# Mutating a minibinder against a Microcystis glycosyltransferase

A lysine stands out at this site on a glycosyltransferase from Microcystis aeruginosa, offering the starting minibinder a positive charge, a greasy stalk and a backbone to hydrogen-bond with. All structures and effects here are computed, not measured: each effect rests on how a prediction model rates the interface.

Target sequence: MGEPQCILPLKERPPYLIVFGSKHNRPLVYTKFSKNLLKACRALGIERIYDVGYPCDLSTTEGQFKGIEIIPMGFQPHQVVSELMLTSRGGFLDYSRFPRDLGKSTVFAAYAAHGLVPVLTDYNPSEADGVENNKHYLVADENLSSLDLTQLQQVADNAHRWYQDHNLIKVAKFYGSYFNPEVKPDFGN

Starting binder: MSDEEIAELMLRVFKEEFGDVDDSGGLIVYKDDDKIVVQLNYYDEKDGEFKSKTLAFEELDKRLR

Folding the sequences together gives this model.
């Protein structure tokens, strides 16, 4: 995967959404949270979902996703996963079982790094993570309405900047500044 | 020492401690219970999943000296 080299603006991305996750978490997206997923798709204007990871049963989606094609991709090498994320407008994540811990999510970090719009199920953020609803991600609940590409781009940019403030190079800069007492580190955001 | 050189040394510490890991998922830092934690994310192609390992910043600092 690594850090992507080129981040496309959302207006240059096809109307795709990636659903990436483990065999334990991803099936709930299509069962328990299928209405949340559909709402995310409508809010982002999605026409295609790429389902990536251990194959799961998609039969519960039959008849629910009018106008949206769901493509099961199975396991993919990291380069293909990265390409799918770079060409997707959004990425969907159920993190409801780990409230107040979004900053630790490997999938959220990957979505943010690839400049797409992270969309979550019901989530109660922690101040320690430095991420906020409607700023770095969207919550696909009954209050979510359609957004235009300018609004979506702002969310994607905020998430990406959050990632850049916490990535490998930033950690290295923080460590290097440790040898210069005039520079104070800030990990609170 | 450049930021890139420091980053490479940090990755080396993770490989010494945890073995077969890489930086394919990036590295993030956060505060956990008054401690600064560095988390290395990596993509496990065998399982098709992102995984992570963590070290306290204090442990990294000790190992980098």
């Amino acid at each position: 995967m690594g850090e992507p080299q080129c981040i496309l603006p959302l207006k240059e991305r096809p109307p795709y959404l990636i659903v990436f996750g483990s065999k334990h978490n991803r099936p709930l997206v299509y069962t328990k949270f299928s209405k949340n997923l559909l709402k995310a798709c409508r809010a982002l204007g999605i026409e295609r979902i790429y389902d990536v990871g251990y194959p799961c049963d998609l039969s519960t989606t039959e008849g629910q996703f009018k106008g949206i094609e769901i493509i099961p991709m199975g396991f993919q090498p990291h380069q293909v996963v990265s390409e799918l994320m770079l060409t997707s407008r959004g990425g969907f994540l159920d993190y409801s079982r780990f409230p107040r811990d979004l900053g630790k999510s490997t999938v959220f970090a990957a979505y943010a790094a690839h400049g797409l719009v992270p969309v979550l199920t019901d989530y109660n953020p922690s101040e320690a993570d430095g991420v906020e609803n409607n700023k770095h991600y969207l919550v696909a609940d009954e209050n979510l309405s359609s957004l235009d590409l300018t609004q979506l781009q702002q969310v994607a940019d905020n998430a990406h900047r959050w990632y850049q403030d916490h990535n490998l190079i930033k950690v290295a800069k923080f460590y290097g500044s440790y040898f210069n007492p005039e520079v104070k580190p800030d990990f609170g955001n | 020492m450049s930021d890139e050189e420091i980053a490479e040394l940090m990755l080396r510490v993770f490989k010494e401690e945890f073995g077969d890991v890489d930086d394919s998922g990036g590295l993030i830092v956060y505060k956990d219970d008054d401690k600064i934690v560095v988390q290395l994310n990596y993509y496990d192609e065998k399982d098709g999943e992102f995984k992570s390992k963590t070290l306290a910043f204090e442990e990294l600092d000790k190992r980098l000296r």

The lysine is target Lys104. The 65-residue binder meets the target with three strands and two helices, and its first strand pairs with the backbone of target His166. All mutations are in the binder, and each trial is compared with the current lead, initially the starting design.

## Trial 1: valine in place of Phe57

The mutation is predicted to be harmless, with no gain. In the second helix, Phe57 lies against target Phe174 and Tyr175, whereas valine meets Tyr175, Tyr178 and Phe179. This aromatic patch seems to accept a smaller hydrophobe. Phe57 stays.

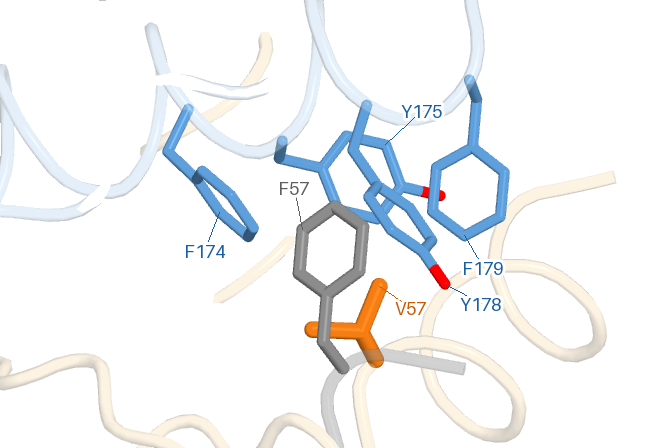
Valine in place of Phe57 near target Phe174, Tyr175, Tyr178 and Phe179, with the old side chain gray, the new one orange and the target's residues blue. Throughout, dashed lines are the polar contacts of just the one model drawn; the text counts only contacts that most of the models share.

## Trial 2: leucine in place of Tyr30

This variant ranks better and becomes the current lead. Tyrosine on the first strand contacts target Lys104, and leucine reaches both Lys104 and Gly103. A compact aliphatic group may fit more closely along this backbone and the lysine's stalk.

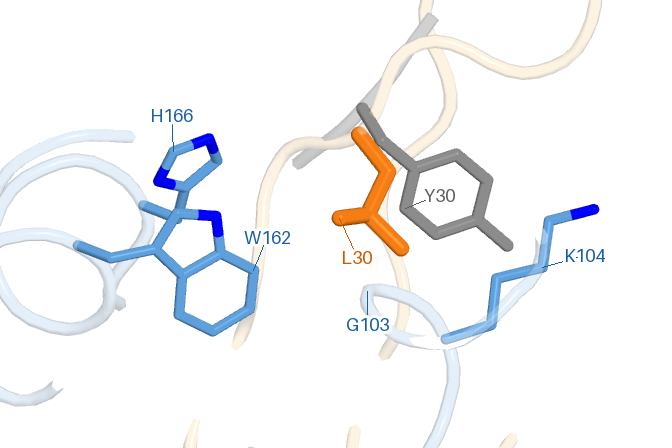
Leucine in place of Tyr30, with target Gly103, Lys104, Trp162 and His166.

## Trial 3: isoleucine in place of Leu30, methionine in place of Gln39, isoleucine in place of Leu64

Predicted binding is much weaker, and the set is dropped. Ile30 loses hold of target Gly103 and Lys104, while Met39 lacks the amide that bonded to the Lys104 backbone. Binder Val29 also loses its backbone bond to target His166. Ile64 keeps its contact with target Tyr175, so the damage probably arises around the lysine.

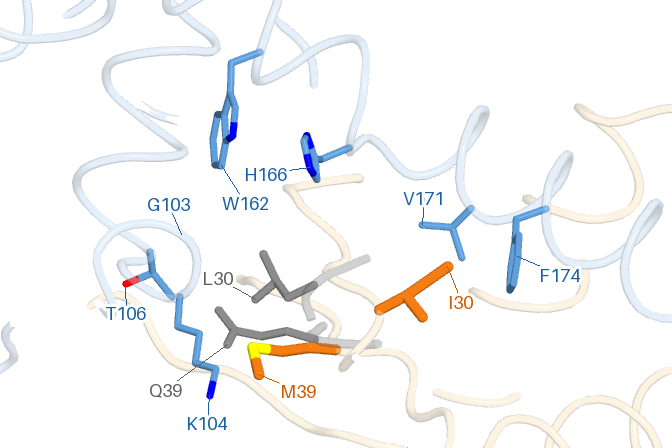
Isoleucine in place of Leu30 and methionine in place of Gln39, near target Gly103, Lys104 and His166.

## Trial 4: glutamate in place of Leu27, lysine in place of Val38, threonine in place of Asp61

The trio ranks far worse and is discarded. The model can no longer place the binder reliably. In the current lead, Leu27 rests on target Leu168 and bonds to its backbone, Val38 grazes target Val171, and Asp61 hydrogen-bonds to target Tyr175. Putting charges against hydrophobic residues is a plausible cause, though untested separately.

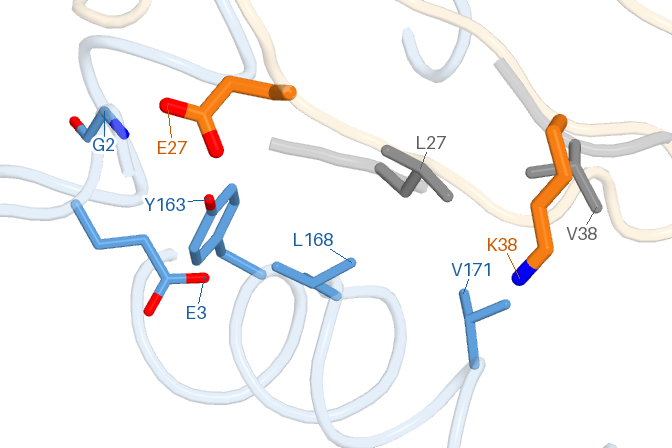
Glutamate in place of Leu27 and lysine in place of Val38, laid onto the earlier pose beside target Leu168 and Val171.

## Trial 5: phenylalanine in place of Leu27, leucine in place of Ile28, glutamine in place of Arg65

Together these are predicted to stabilize the complex, and all are carried forward. Phe27 keeps the interactions with target Leu168, Leu28 stays against target Tyr163 and His166, and Gln65 gives up a faint contact with target Tyr178. Elsewhere, binder Leu30 gains target Trp162 and binder Ile36 gains target Phe187. The sheet may sit more snugly, but no single mutation can be credited.

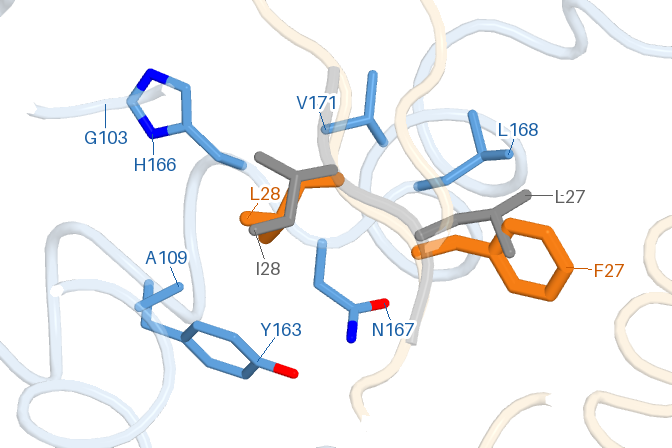
Leucine in place of Ile28 and phenylalanine in place of Leu27, with target Tyr163, His166 and Leu168.

## Trial 6: histidine in place of Gly25 and of Asn41

The pair is predicted to diminish binding and is not kept. His25 only brushes its neighbours, including target Gly2 and Tyr163, and His41 touches target Thr106 as asparagine did. The recently gained contacts with target Trp162 and Phe187 disappear, perhaps because the added bulk nudges the sheet.

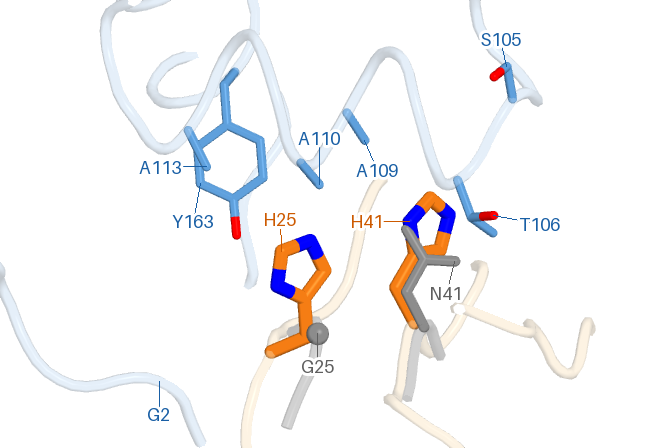
Histidine in place of Gly25 and Asn41, near target Gly2, Thr106 and Tyr163.

## Trial 7: isoleucine in place of Val29

The ranking hardly moves, so valine remains. Isoleucine preserves the backbone bond to target His166 and adds contact with His166, Lys170 and Val171. Binder Ser24 meanwhile loses its backbone bond to target Gly2, which may offset the extra packing.

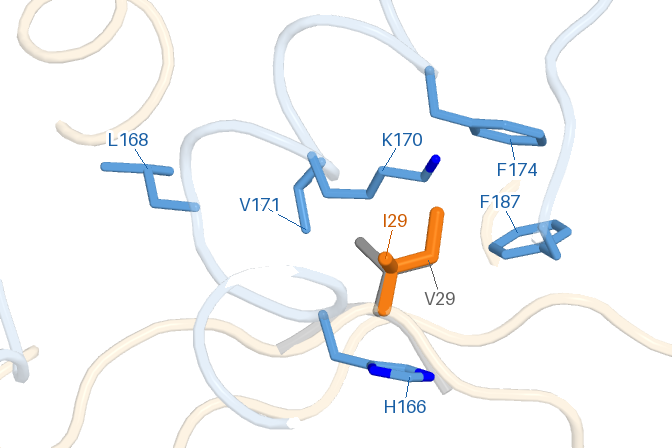
Isoleucine in place of Val29, with target His166, Lys170, Val171 and Phe187.

## Trial 8: leucine in place of Phe50

Predicted binding is stronger, giving a new lead. On the third strand, leucine retains the ring's contacts with target Met1, Phe20 and Thr106, loses Ala110, and gains a backbone hydrogen bond to Thr106. The smaller side chain may let the strand approach more closely. Binder Ser24 also gains a backbone bond to target Met1.

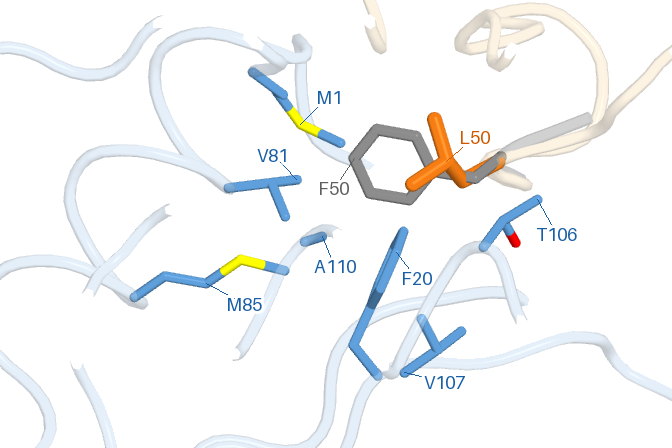
Leucine in place of Phe50, among target Met1, Phe20, Thr106 and Ala110.

## Trial 9: glycine in place of Asp32, isoleucine in place of Gln39, leucine in place of Phe57

This combination ranks worse and is set aside. Glycine removes the salt bridge to target Lys104, and isoleucine cannot reproduce glutamine's bond to that residue's backbone. Leu57 still finds aromatic partners in target Phe174 and Phe179. Since valine is tolerated at 57, the lost polar bonds are the likelier cause.

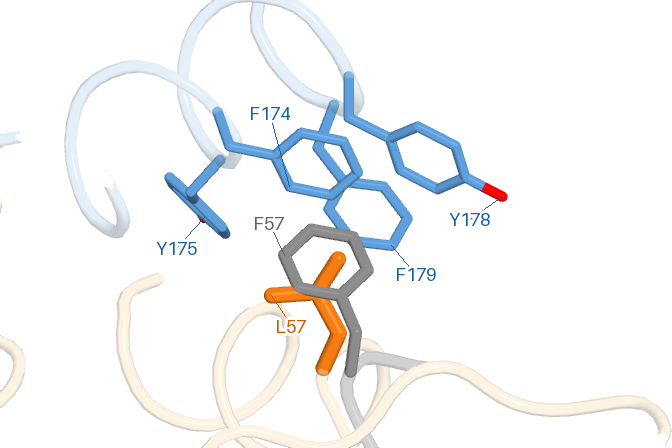
Leucine in place of Phe57, beside target Phe174, Tyr175, Tyr178 and Phe179.

## Trial 10: glutamate in place of Asp3, leucine in place of Met10

These first-helix mutations are predicted to boost binding, and both join the current lead. Asp3 touched target Ala172, whereas the longer glutamate meets Ile169 and Lys173 and forms a salt bridge with Lys170. Leu10 trades methionine's partners, target Val171 and Tyr175, for Leu168 and Phe179. Charge pairing, hydrophobic repacking or both could account for the gain.

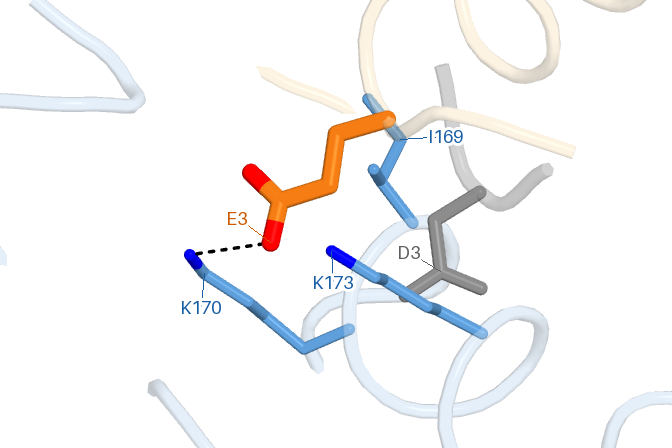
Glutamate in place of Asp3, with the old binder laid onto the new pose by target Ile169, Lys170 and Lys173.

## Trial 11: aspartate in place of Glu3, arginine in place of Gln65

Restoring these original residues leaves predicted binding about the same, and the current lead stands. Aspartate now forms salt bridges with target Lys170 and Lys173, so either acid seems adequate, hinting that Leu10 mattered in the previous trial. Residue 65 only skims the target in either form.

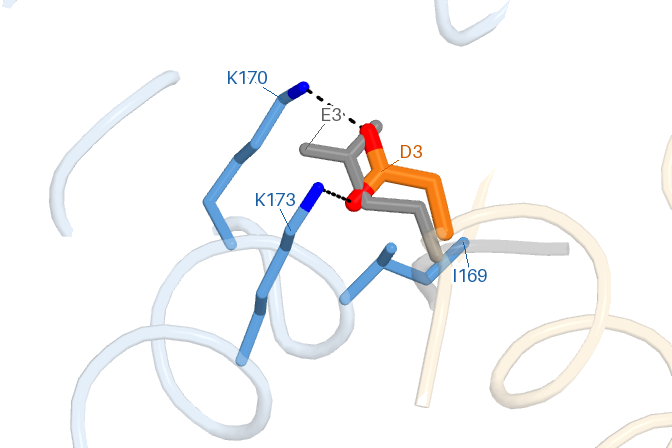
Aspartate in place of Glu3, facing target Ile169, Lys170 and Lys173.

## Trial 12: methionine in place of Asp61

The variant ranks level with the current lead and is not adopted. Aspartate only grazes target Tyr178, while methionine settles against Tyr175 and Tyr178, as suits a flexible hydrophobe. However, binder Glu3 loses its salt bridge to target Lys170, possibly cancelling the benefit.

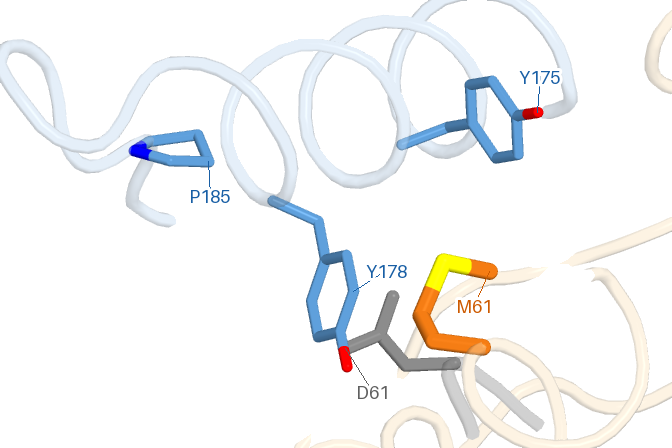
Methionine in place of Asp61, with target Tyr175, Tyr178 and Pro185.

## Trial 13: alanine in place of Ile36

Trimming this second-strand residue is predicted to be harmless. Isoleucine leans on target Phe187, which alanine scarcely reaches, so that contact appears to contribute little. With nothing gained, Ile36 stays.

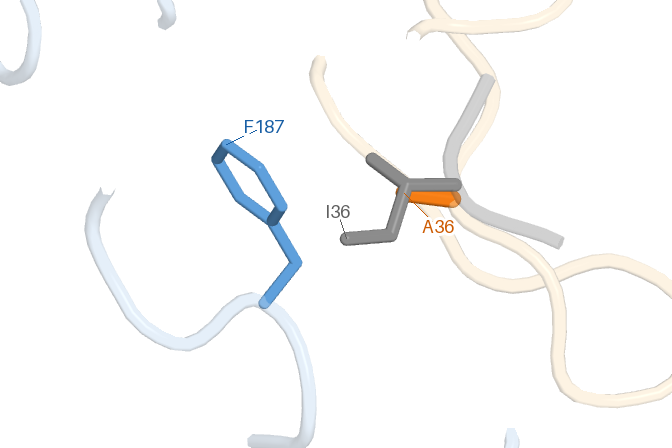
Alanine in place of Ile36, next to target Phe187.

## Trial 14: arginine in place of Gly25, leucine in place of Phe27

The pair is predicted to destabilize the complex severely and is rejected. The binder shifts, and its Glu3 loses the salt bridge to target Lys170. Leu27 contacts target Leu168 but lacks the backbone bond Phe27 made there, while Arg25 merely brushes target Gly2. Leucine served at 27 in earlier leads, which casts suspicion on the bulky arginine without isolating it.

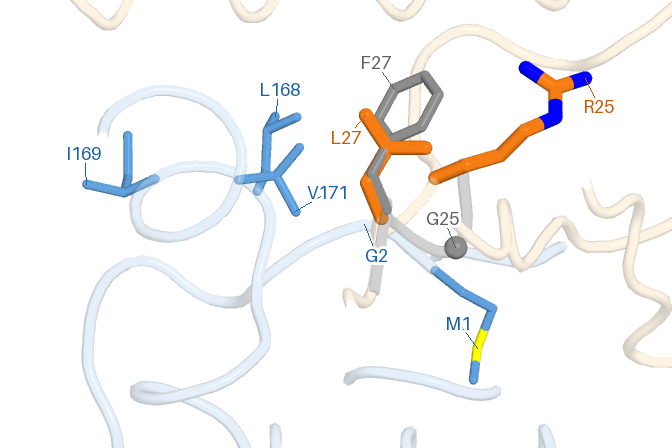
Leucine in place of Phe27 and arginine in place of Gly25, near target Met1, Gly2, Leu168 and Ile169.

## Trial 15: glutamine in place of Asp32, asparagine in place of Tyr43, leucine in place of Glu45

These mutations rank far worse, yielding no dependable binding arrangement, and none is kept. In the current lead, Asp32 pairs with target Lys104, and Tyr43 nestles against target Met1, Phe20 and His78 while bonding to the Gln76 backbone. Glu45 is marginal. Removing both the charge and the ring probably costs two separate anchors.

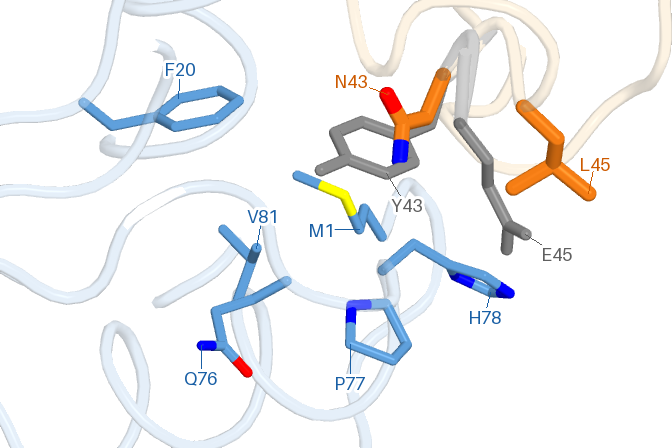
Asparagine in place of Tyr43 and leucine in place of Glu45, laid onto the earlier pose near target Phe20, Gln76, Pro77 and His78.

## Trial 16: histidine in place of Asn41, glutamine in place of Tyr43, serine in place of Glu49

Predicted binding is far weaker, so the current lead holds. Gln43 bonds to the backbones of target Gln76 and His78 but loses the ring's contacts with Met1 and Phe20. His41 and Ser49 keep their predecessors' partners, target Thr106 and Ser22, while binder Gln39 loses its bond to target Lys104. Polar bonds may not make up for aromatic packing, though His41 also appears in an earlier setback.

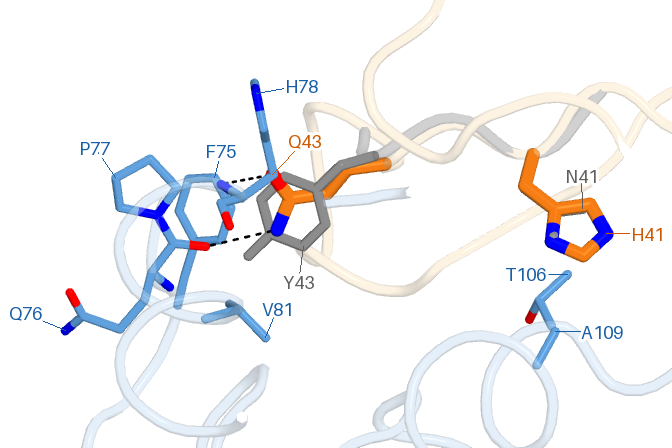
Glutamine in place of Tyr43 and histidine in place of Asn41, with target Gln76, Pro77, His78 and Thr106.

## What this target wants

The best design comes from trial 10. It carries Glu3, Leu10, Phe27, Leu28, Leu30, Leu50 and Gln65, ranks far better than the start, and has a confidently predicted interface.

Final binder: MSEEEIAELLLRVFKEEFGDVDDSGGFLVLKDDDKIVVQLNYYDEKDGELKSKTLAFEELDKRLQ

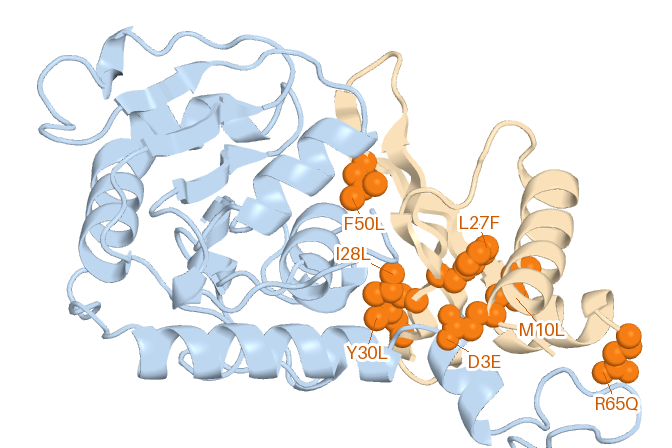
The final complex, with the target pale blue, the binder pale orange and side chains that differ from the start as orange spheres.

The predictions favor a hydrophobic first strand whose residues 27 and 29 pair with the backbone of target Leu168 and His166. Around target Lys104, they favor leucine at binder position 30, an acid at 32 and glutamine at 39. Near target Met1 and Phe20, they favor tyrosine at 43 and leucine at 50. In the first helix, they favor an acid at 3 facing target Lys170 and Lys173, with leucine at 10 against Leu168 and Phe179. Only the preferences for leucine at 30 and 50 rest on single mutations. Binder positions 36, 57, 61 and 65 appear tolerant.

On the evidence of combined mutations, the predictions argue against bulk at binder position 25, histidine at 41, charges at 27 and 38, and giving up the ring at 43 or the polar bonds to target Lys104.